Client: The target is a thiol-disulfide isomerase-like thioredoxin from Thermus: MVLDPSVWASGLARSPGTPLAFVLALVEDWCPDCQQAIPVLAKAAGERARFFLRDQNPHLREAYRLGEKRIVPTFVFLDGGFRELARWYGRAGLPPGGPGEVYHARFPQWAEAMREEWARLLNPP

The starting nanobody, numbered sequentially, is: EVQLVESGGGLVQTGDSLRLSCAASGSIFDISAMAWFRQAPGKQRELVARVAANGDTKYADFAKVRFTISRDTAKQTVYLQMSSLRPEDTAVYYCAVLDQYDDYWGQGTQVTVSS

A model of the two together, with the target as the first chain:
């Protein structure tokens, strides 16, 4: 699922201390890590998740790069005023997948790791 | 290191067809997509079409009817067949190899469509 950034960006007022409101998800449909992470984020974050194709959204592609890399998946955790609370670049803090059958066999472990990583971001103290 | 060499650009008239080619040298990841982007003067570089390693394609709305992207995986080559060209298609066309972490770009080939 991919959303138009103009729809996502409309008019939210910023509030001090507002908790997580949105997760901006830069993804690509051909990306194996995205294929695994998208459904996990969608279930964990529900309607807070907003998905954008990286290569069709050049302003987002450039705004959330890591150095010279334009990584997918990249998840940006935002409050109601679009202030960045945290950013997740896929493999950071998670074991890398292997190719082929090994990669797919590791999905349950990776999904659990992703949920654990995002729990701190999705449910702050 | 990946290098990309575009060819096939030029000056054509409205209604003409043109086929762009782009050969990649070096090793690319087997999950990489190959793509064509374009940039008109004063405008942002925009996706025209992309073909994934599994053969799936995506097109920008302006390209869906008139352009066809294809890939020869054995030659690491991507093509863009452009039909019914219009003056608004005038741009520098860039070949790209795109993956999760890095992207690689050609130097571009000029396409100019006169009325």
């Amino acid at each position: 699922m991919v959303l138009d950034p103009s729809v996502w960006a409309s008019g939210l007022a910023r509030s001090p201390g507002t908790p997580l409101a949105f997760v901006l998800a830069l993804v690509e449909d051909w990306c194996p890590d995205c294929q695994q992470a998208i459904p996990v984020l969608a279930k964990a974050a529900g309607e807070r998740a907003r998905f954008f194709l990286r290569d069709q959204n050049p302003h987002l592609r450039e705004a959330y790069r890591l150095g010279e890399k334009r990584i997918v998946p990249t998840f940006v955790f935002l409050d109601g005023g679009f202030r960045e609370l945290a950013r997740w670049y896929g493999r950071a803090g998670l074991p890398p997948g292997g190719p082929g059958e090994v990669y797919h066999a590791r999905f349950p472990q990776w999904a659990e790791a992703m949920r654990e990583e995002w729990a701190r971001l999705l449910n702050p103290p | 290191e990946v290098q990309l060499v575009e060819s096939g650009g030029g000056l054509v008239q409205t209604g003409d067809s043109l086929r762009l080619s782009c050969a990649a040298s070096g090793s690319i990841f087997d999950i990489s997509a190959m793509a064509w982007f374009r940039q008109a003067p004063g405008k942002q570089r925009e996706l025209v079409a992309r073909v994934a390693a599994n053969g799936d394609t995506k097109y920008a709305d302006f390209a869906k009817v008139r352009f066809t992207i294809s890939r020869d995986t054995a030659k690491q080559t991507v093509y863009l067949q452009m039909s019914s060209l219009r003056p608004e298609d005038t741009a520098v066309y860039y070949c790209a190899v795109l993956d999760q972490y890095d992207d690689y770009w050609g130097q571009g080939t000029q396409v100019t469509v006169s009325s």

Consultant: All structures and outcomes here come from computation, not from experiment.

Client: What happens with phenylalanine in place of the binder's Leu98 and serine in place of Asp99, both in CDR3?

Consultant: The modelled interaction gets much weaker, with no reliable pose. In the parent sequence, Leu98 grazes the target's Trp30, Arg54, Asp55 and Arg61, while the backbone of Asp99 hydrogen-bonds to Arg54. A ring may crowd that spot, but either substitution could be responsible.

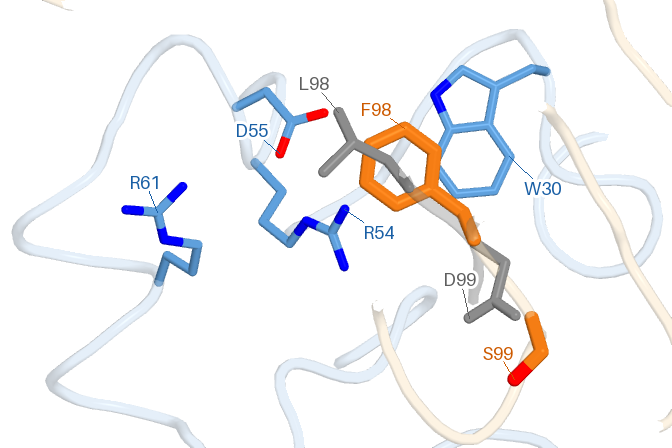
Phe98 and Ser99 near target Trp30, Arg54, Asp55 and Arg61, with old side chains gray, new ones orange and the target blue. Here and below, any dashes link polar atoms that lie close in one sampled model; the description keeps to bonds found in a majority of the models.

Client: And proline in place of both Ile31 and Tyr101, with isoleucine in place of Leu98?

Consultant: The modelled interface deteriorates sharply, and the binder's placement becomes uncertain. Ile31, in CDR1, rested against the target's Pro32; Tyr101 lay against its Ile71 and hydrogen-bonded to Arg91. Proline removes those side chains and may distort the loops.

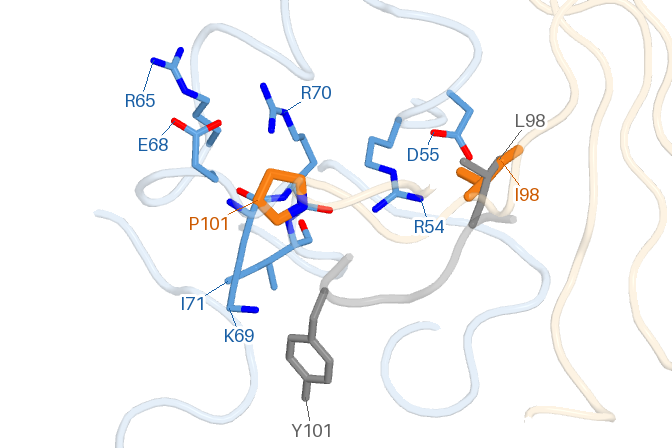
Pro101 and Ile98 overlaid on the parent pose, near target Arg54, Asp55, Arg70 and Ile71.

Client: What about valine in place of Ala33 and arginine in place of Leu98?

Consultant: This variant is far inferior by the score and has no dependable pose. Ala33, in CDR1, sat against the target's Trp30. Arg98 would bring positive charge near the target's Arg54 and Arg61, a plausible but unproven cause.

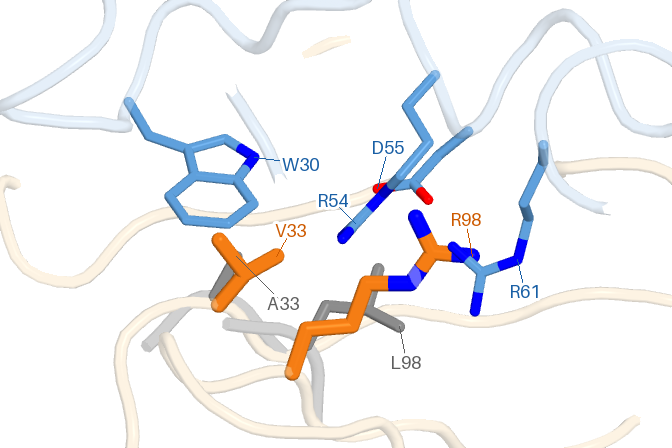
Arg98 and Val33 overlaid on the parent pose, near target Trp30, Arg54, Asp55 and Arg61.

Client: Suppose we put arginine in place of Lys58, histidine in place of Leu98 and leucine in place of Gln100?

Consultant: That is predicted to be very harmful, leaving no trustworthy pose. Lys58, in CDR2, formed a salt bridge with the target's Asp29. Gln100 nestled against its Cys31, Asp33 and Val72, hydrogen-bonding to Asp33 and the Val72 backbone. Leucine's side chain cannot hydrogen-bond, though the other substitutions may share the blame.

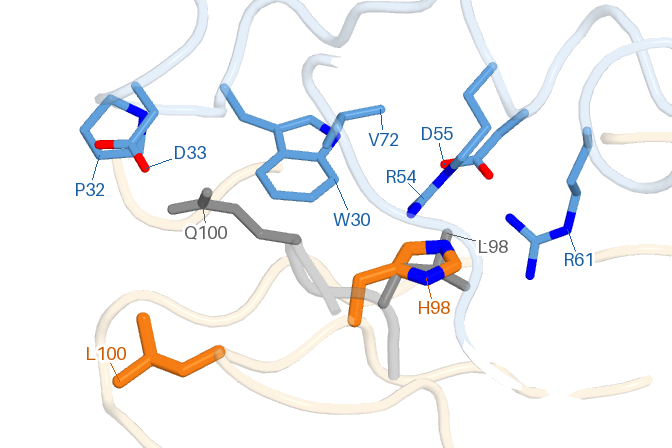
Leu100 and His98 overlaid on the parent pose, near target Trp30, Asp33, Arg54 and Val72.

Client: How about glycine in place of Ala52 and proline in place of Asp99?

Consultant: They are predicted to diminish binding greatly, and no convincing pose emerges. Ala52, in CDR2, only brushed the target's Trp30. Proline restricts the backbone, which might disrupt the hydrogen bond from position 99 to the target's Arg54.

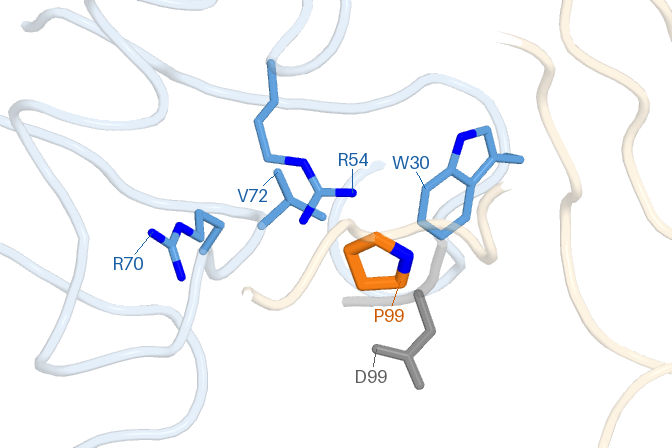
Pro99 overlaid on the parent pose, near target Trp30, Arg54, Arg70 and Val72.

Client: What does tryptophan in place of Gln100 do alone?

Consultant: The modelled interaction gets weaker, and the pose is unreliable. Glutamine's slim amide suited the target's Asp33 and Val72 backbone; a bulky ring probably cannot reproduce that fit.

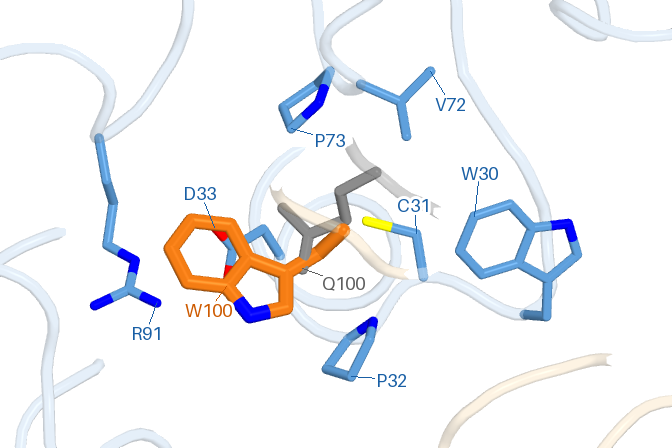
Trp100 near target Cys31, Pro32, Asp33 and Val72.

Client: And threonine in place of Arg50, in CDR2?

Consultant: The modelled interface improves greatly, so this becomes the parent sequence. Arg50 paired with the target's Asp29 and leaned on Trp30, whereas threonine just skims Trp30. Elsewhere, binder Asp103 gains a salt bridge to Arg54, while Asp99 loses its bond to that residue, and Lys58 and Tyr101 lose packing. The binder may settle differently, but these contacts do not explain so large a gain.

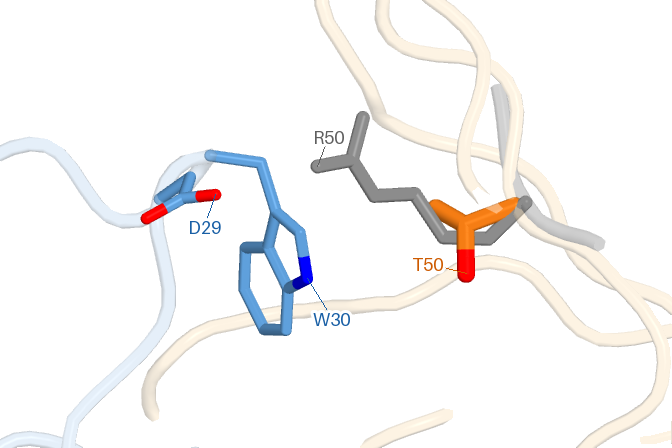
Thr50 near target Asp29 and Trp30.

Client: What about tyrosine in place of Leu98?

Consultant: This is predicted to be very harmful, with no credible pose. Leu98 now lies against the target's Trp30, and this isolated substitution suggests too little room there for an aromatic ring.

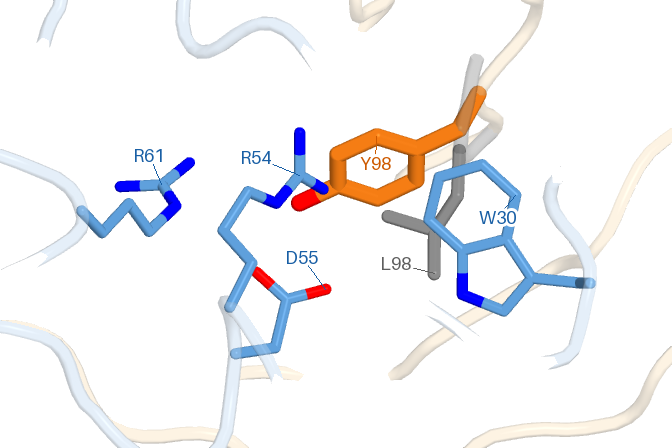
Tyr98 overlaid on the parent pose, near target Trp30, Arg54, Asp55 and Arg61.

Client: And leucine in place of Ala52, with serine in place of Asp103?

Consultant: Together they are predicted to boost binding, and both carry forward. Leu52 reaches the target's Trp30, which alanine no longer steadily touched. Ser103 trades salt bridges with Arg54 and Arg61 for hydrogen bonds to Asp55 and Arg61. The backbones of binder Asp99 and Asp102 also gain bonds to Arg54, and that of Tyr101 to Arg70, though some framework packing is lost. Either substitution could supply the benefit.

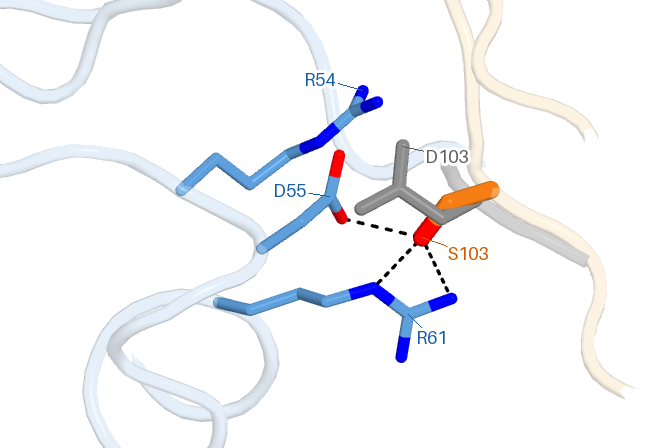
Ser103 near target Arg54, Asp55 and Arg61, with the old binder overlaid on the new pose.

Client: How does methionine in place of Asp99 fare?

Consultant: The modelled interaction gets far weaker, and the pose is uncertain. Asp99 bonded to the target's Arg54 through its backbone, so contacts alone do not explain this. Its acidic side chain may support the loop or complement nearby positive charge.

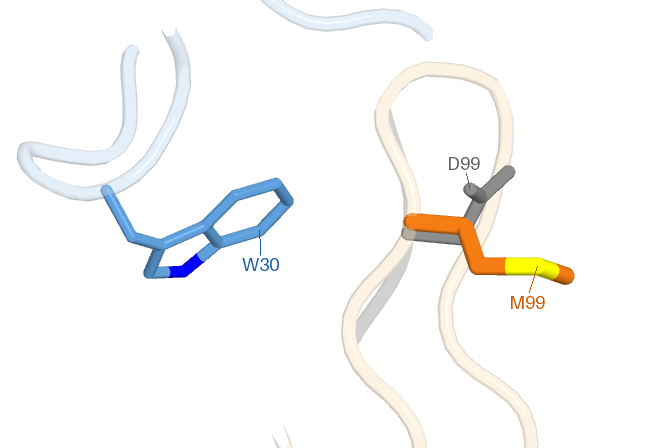
Met99 near target Trp30.

Client: What about serine in place of the binder's Asp30, valine in place of Ala33 and arginine in place of Thr50?

Consultant: The variant is superior by the score and becomes the parent sequence. Arg50 restores the salt bridge to the target's Asp29, and Val33 meets Trp30 as alanine did. Position 30, in CDR1, has no stable contact before or after. Credit cannot be divided, but since removing Arg50 helped earlier, its value may depend on its surroundings.

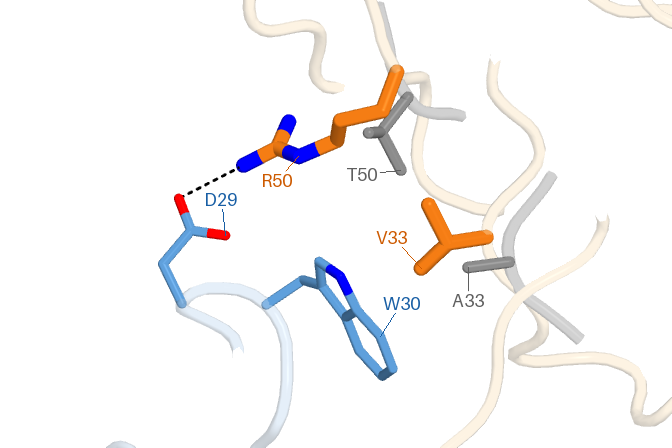
Val33 and Arg50 near target Asp29 and Trp30.

Client: Suppose we put tyrosine in place of Leu98, leucine in place of Tyr101 and phenylalanine in place of Ser103?

Consultant: The modelled interface deteriorates severely, with no dependable pose. Tyr98 was already unfavorable alone, and phenylalanine lacks the hydroxyl that suited the target's Asp55 and Arg61. Tyr101 bonded to Arg70 through its backbone, so leucine's effect is unclear.

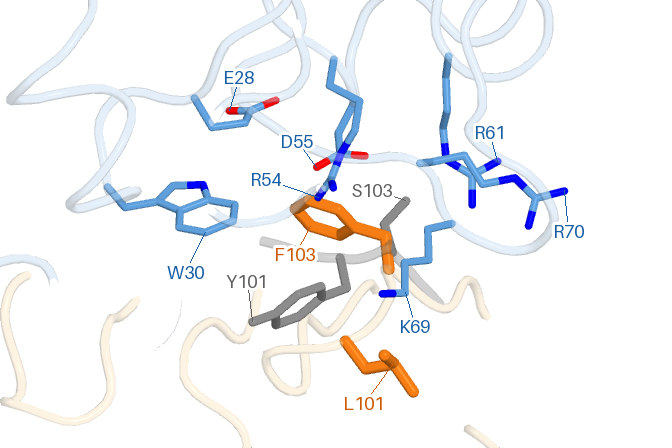
Phe103 and Leu101 overlaid on the parent pose, near target Asp55, Arg61, Lys69 and Arg70.

Client: And serine in place of Leu98?

Consultant: It is predicted to diminish binding. Serine still touches the target's Trp30 and hydrogen-bonds to Asp55, where leucine packed against both. Binder Gln100 gains a backbone bond to Arg54 but loses packing on Asp33. Leucine probably fills the space better.

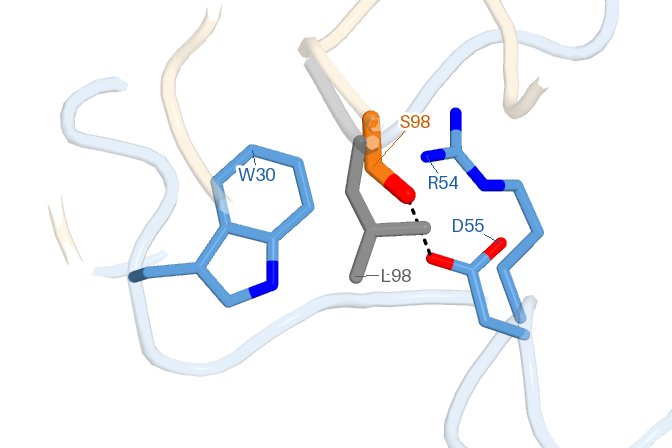
Ser98 near target Trp30, Arg54 and Asp55.

Client: What about tyrosine in place of Leu52 and arginine in place of Asp99?

Consultant: This variant is far inferior by the score. Tyr52 hardly reaches the target's Trp30, and binder Val33 loses its packing there. Arg99 keeps the backbone bond to Arg54, but Asp102 loses its own. Reversing the charge near target arginines may contribute.

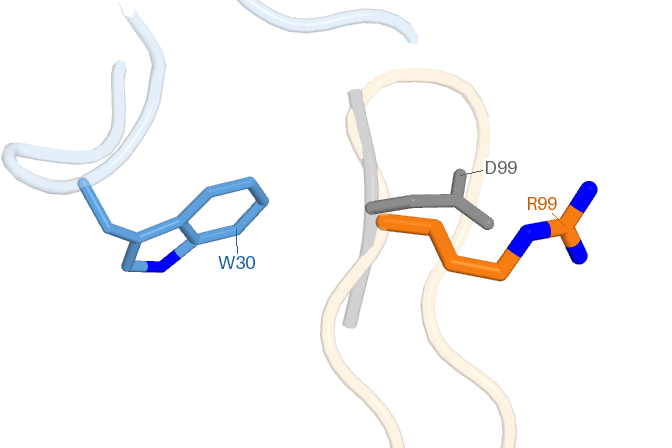
Arg99 near target Trp30.

Client: And serine in place of Asp102?

Consultant: The modelled interaction gets weaker. Serine keeps the backbone bond to the target's Arg54 but gives up salt bridges to Arg61 and Arg70, and binder Ser103 loses its backbone bond to Arg61. Negative charge appears useful here.

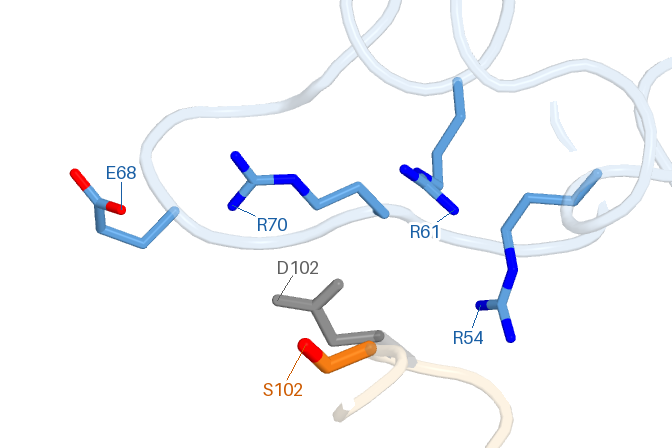
Ser102 near target Arg54, Arg61, Glu68 and Arg70.

Client: What about glutamate in place of both Leu52 and Asp99?

Consultant: The pair is predicted to be harmless, but brings no clear gain, so the parent sequence stays. Glu52 only grazes the target's Trp30, while binder Arg50 now rests on it, perhaps compensating. Glu99 retains both the negative charge and the backbone bond to Arg54.

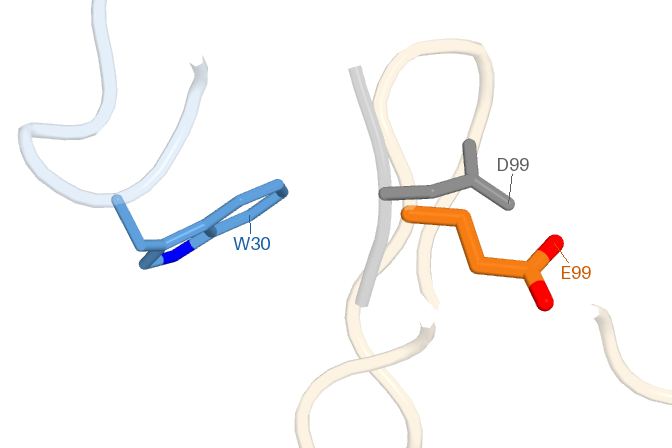
Glu99 near target Trp30.

Client: Which design is best overall?

Consultant: The one carrying Ser30, Val33, Leu52 and Ser103, with Arg50 restored. It is far superior to the start by the score, and its predicted interface is confident: EVQLVESGGGLVQTGDSLRLSCAASGSIFSISVMAWFRQAPGKQRELVARVLANGDTKYADFAKVRFTISRDTAKQTVYLQMSSLRPEDTAVYYCAVLDQYDSYWGQGTQVTVSS

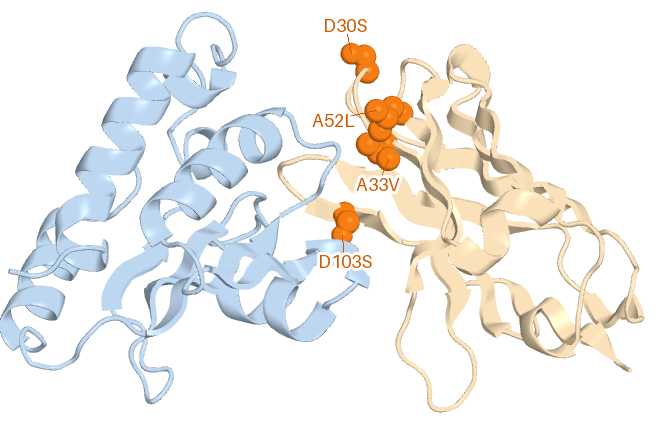
The final complex, target pale blue and binder pale orange, with side chains that differ from the start as orange spheres.

Client: What does this target want from a binder?

Consultant: The predictions favor aliphatic side chains at binder positions 33, 52 and 98 around the target's Trp30, especially Leu98, which joins framework Phe37 and Trp105 against Asp55. Arg50 and Lys58 complement the target's Asp29, although Arg50 is not always beneficial.

CDR3 carries the polar contacts. The predictions favor an acid at 99, Gln100 against the target's Asp33 and Val72, Asp102 beside Arg61 and Arg70, and a small hydroxyl at 103 for Asp55 and Arg61, with the loop's backbone bonding to Arg54 and Arg70. They argue against aromatic rings at 98 or 100, shrinking Leu98 to serine, and removing the charge at 99 or 102. Loop prolines also look risky, though they appear only alongside other substitutions.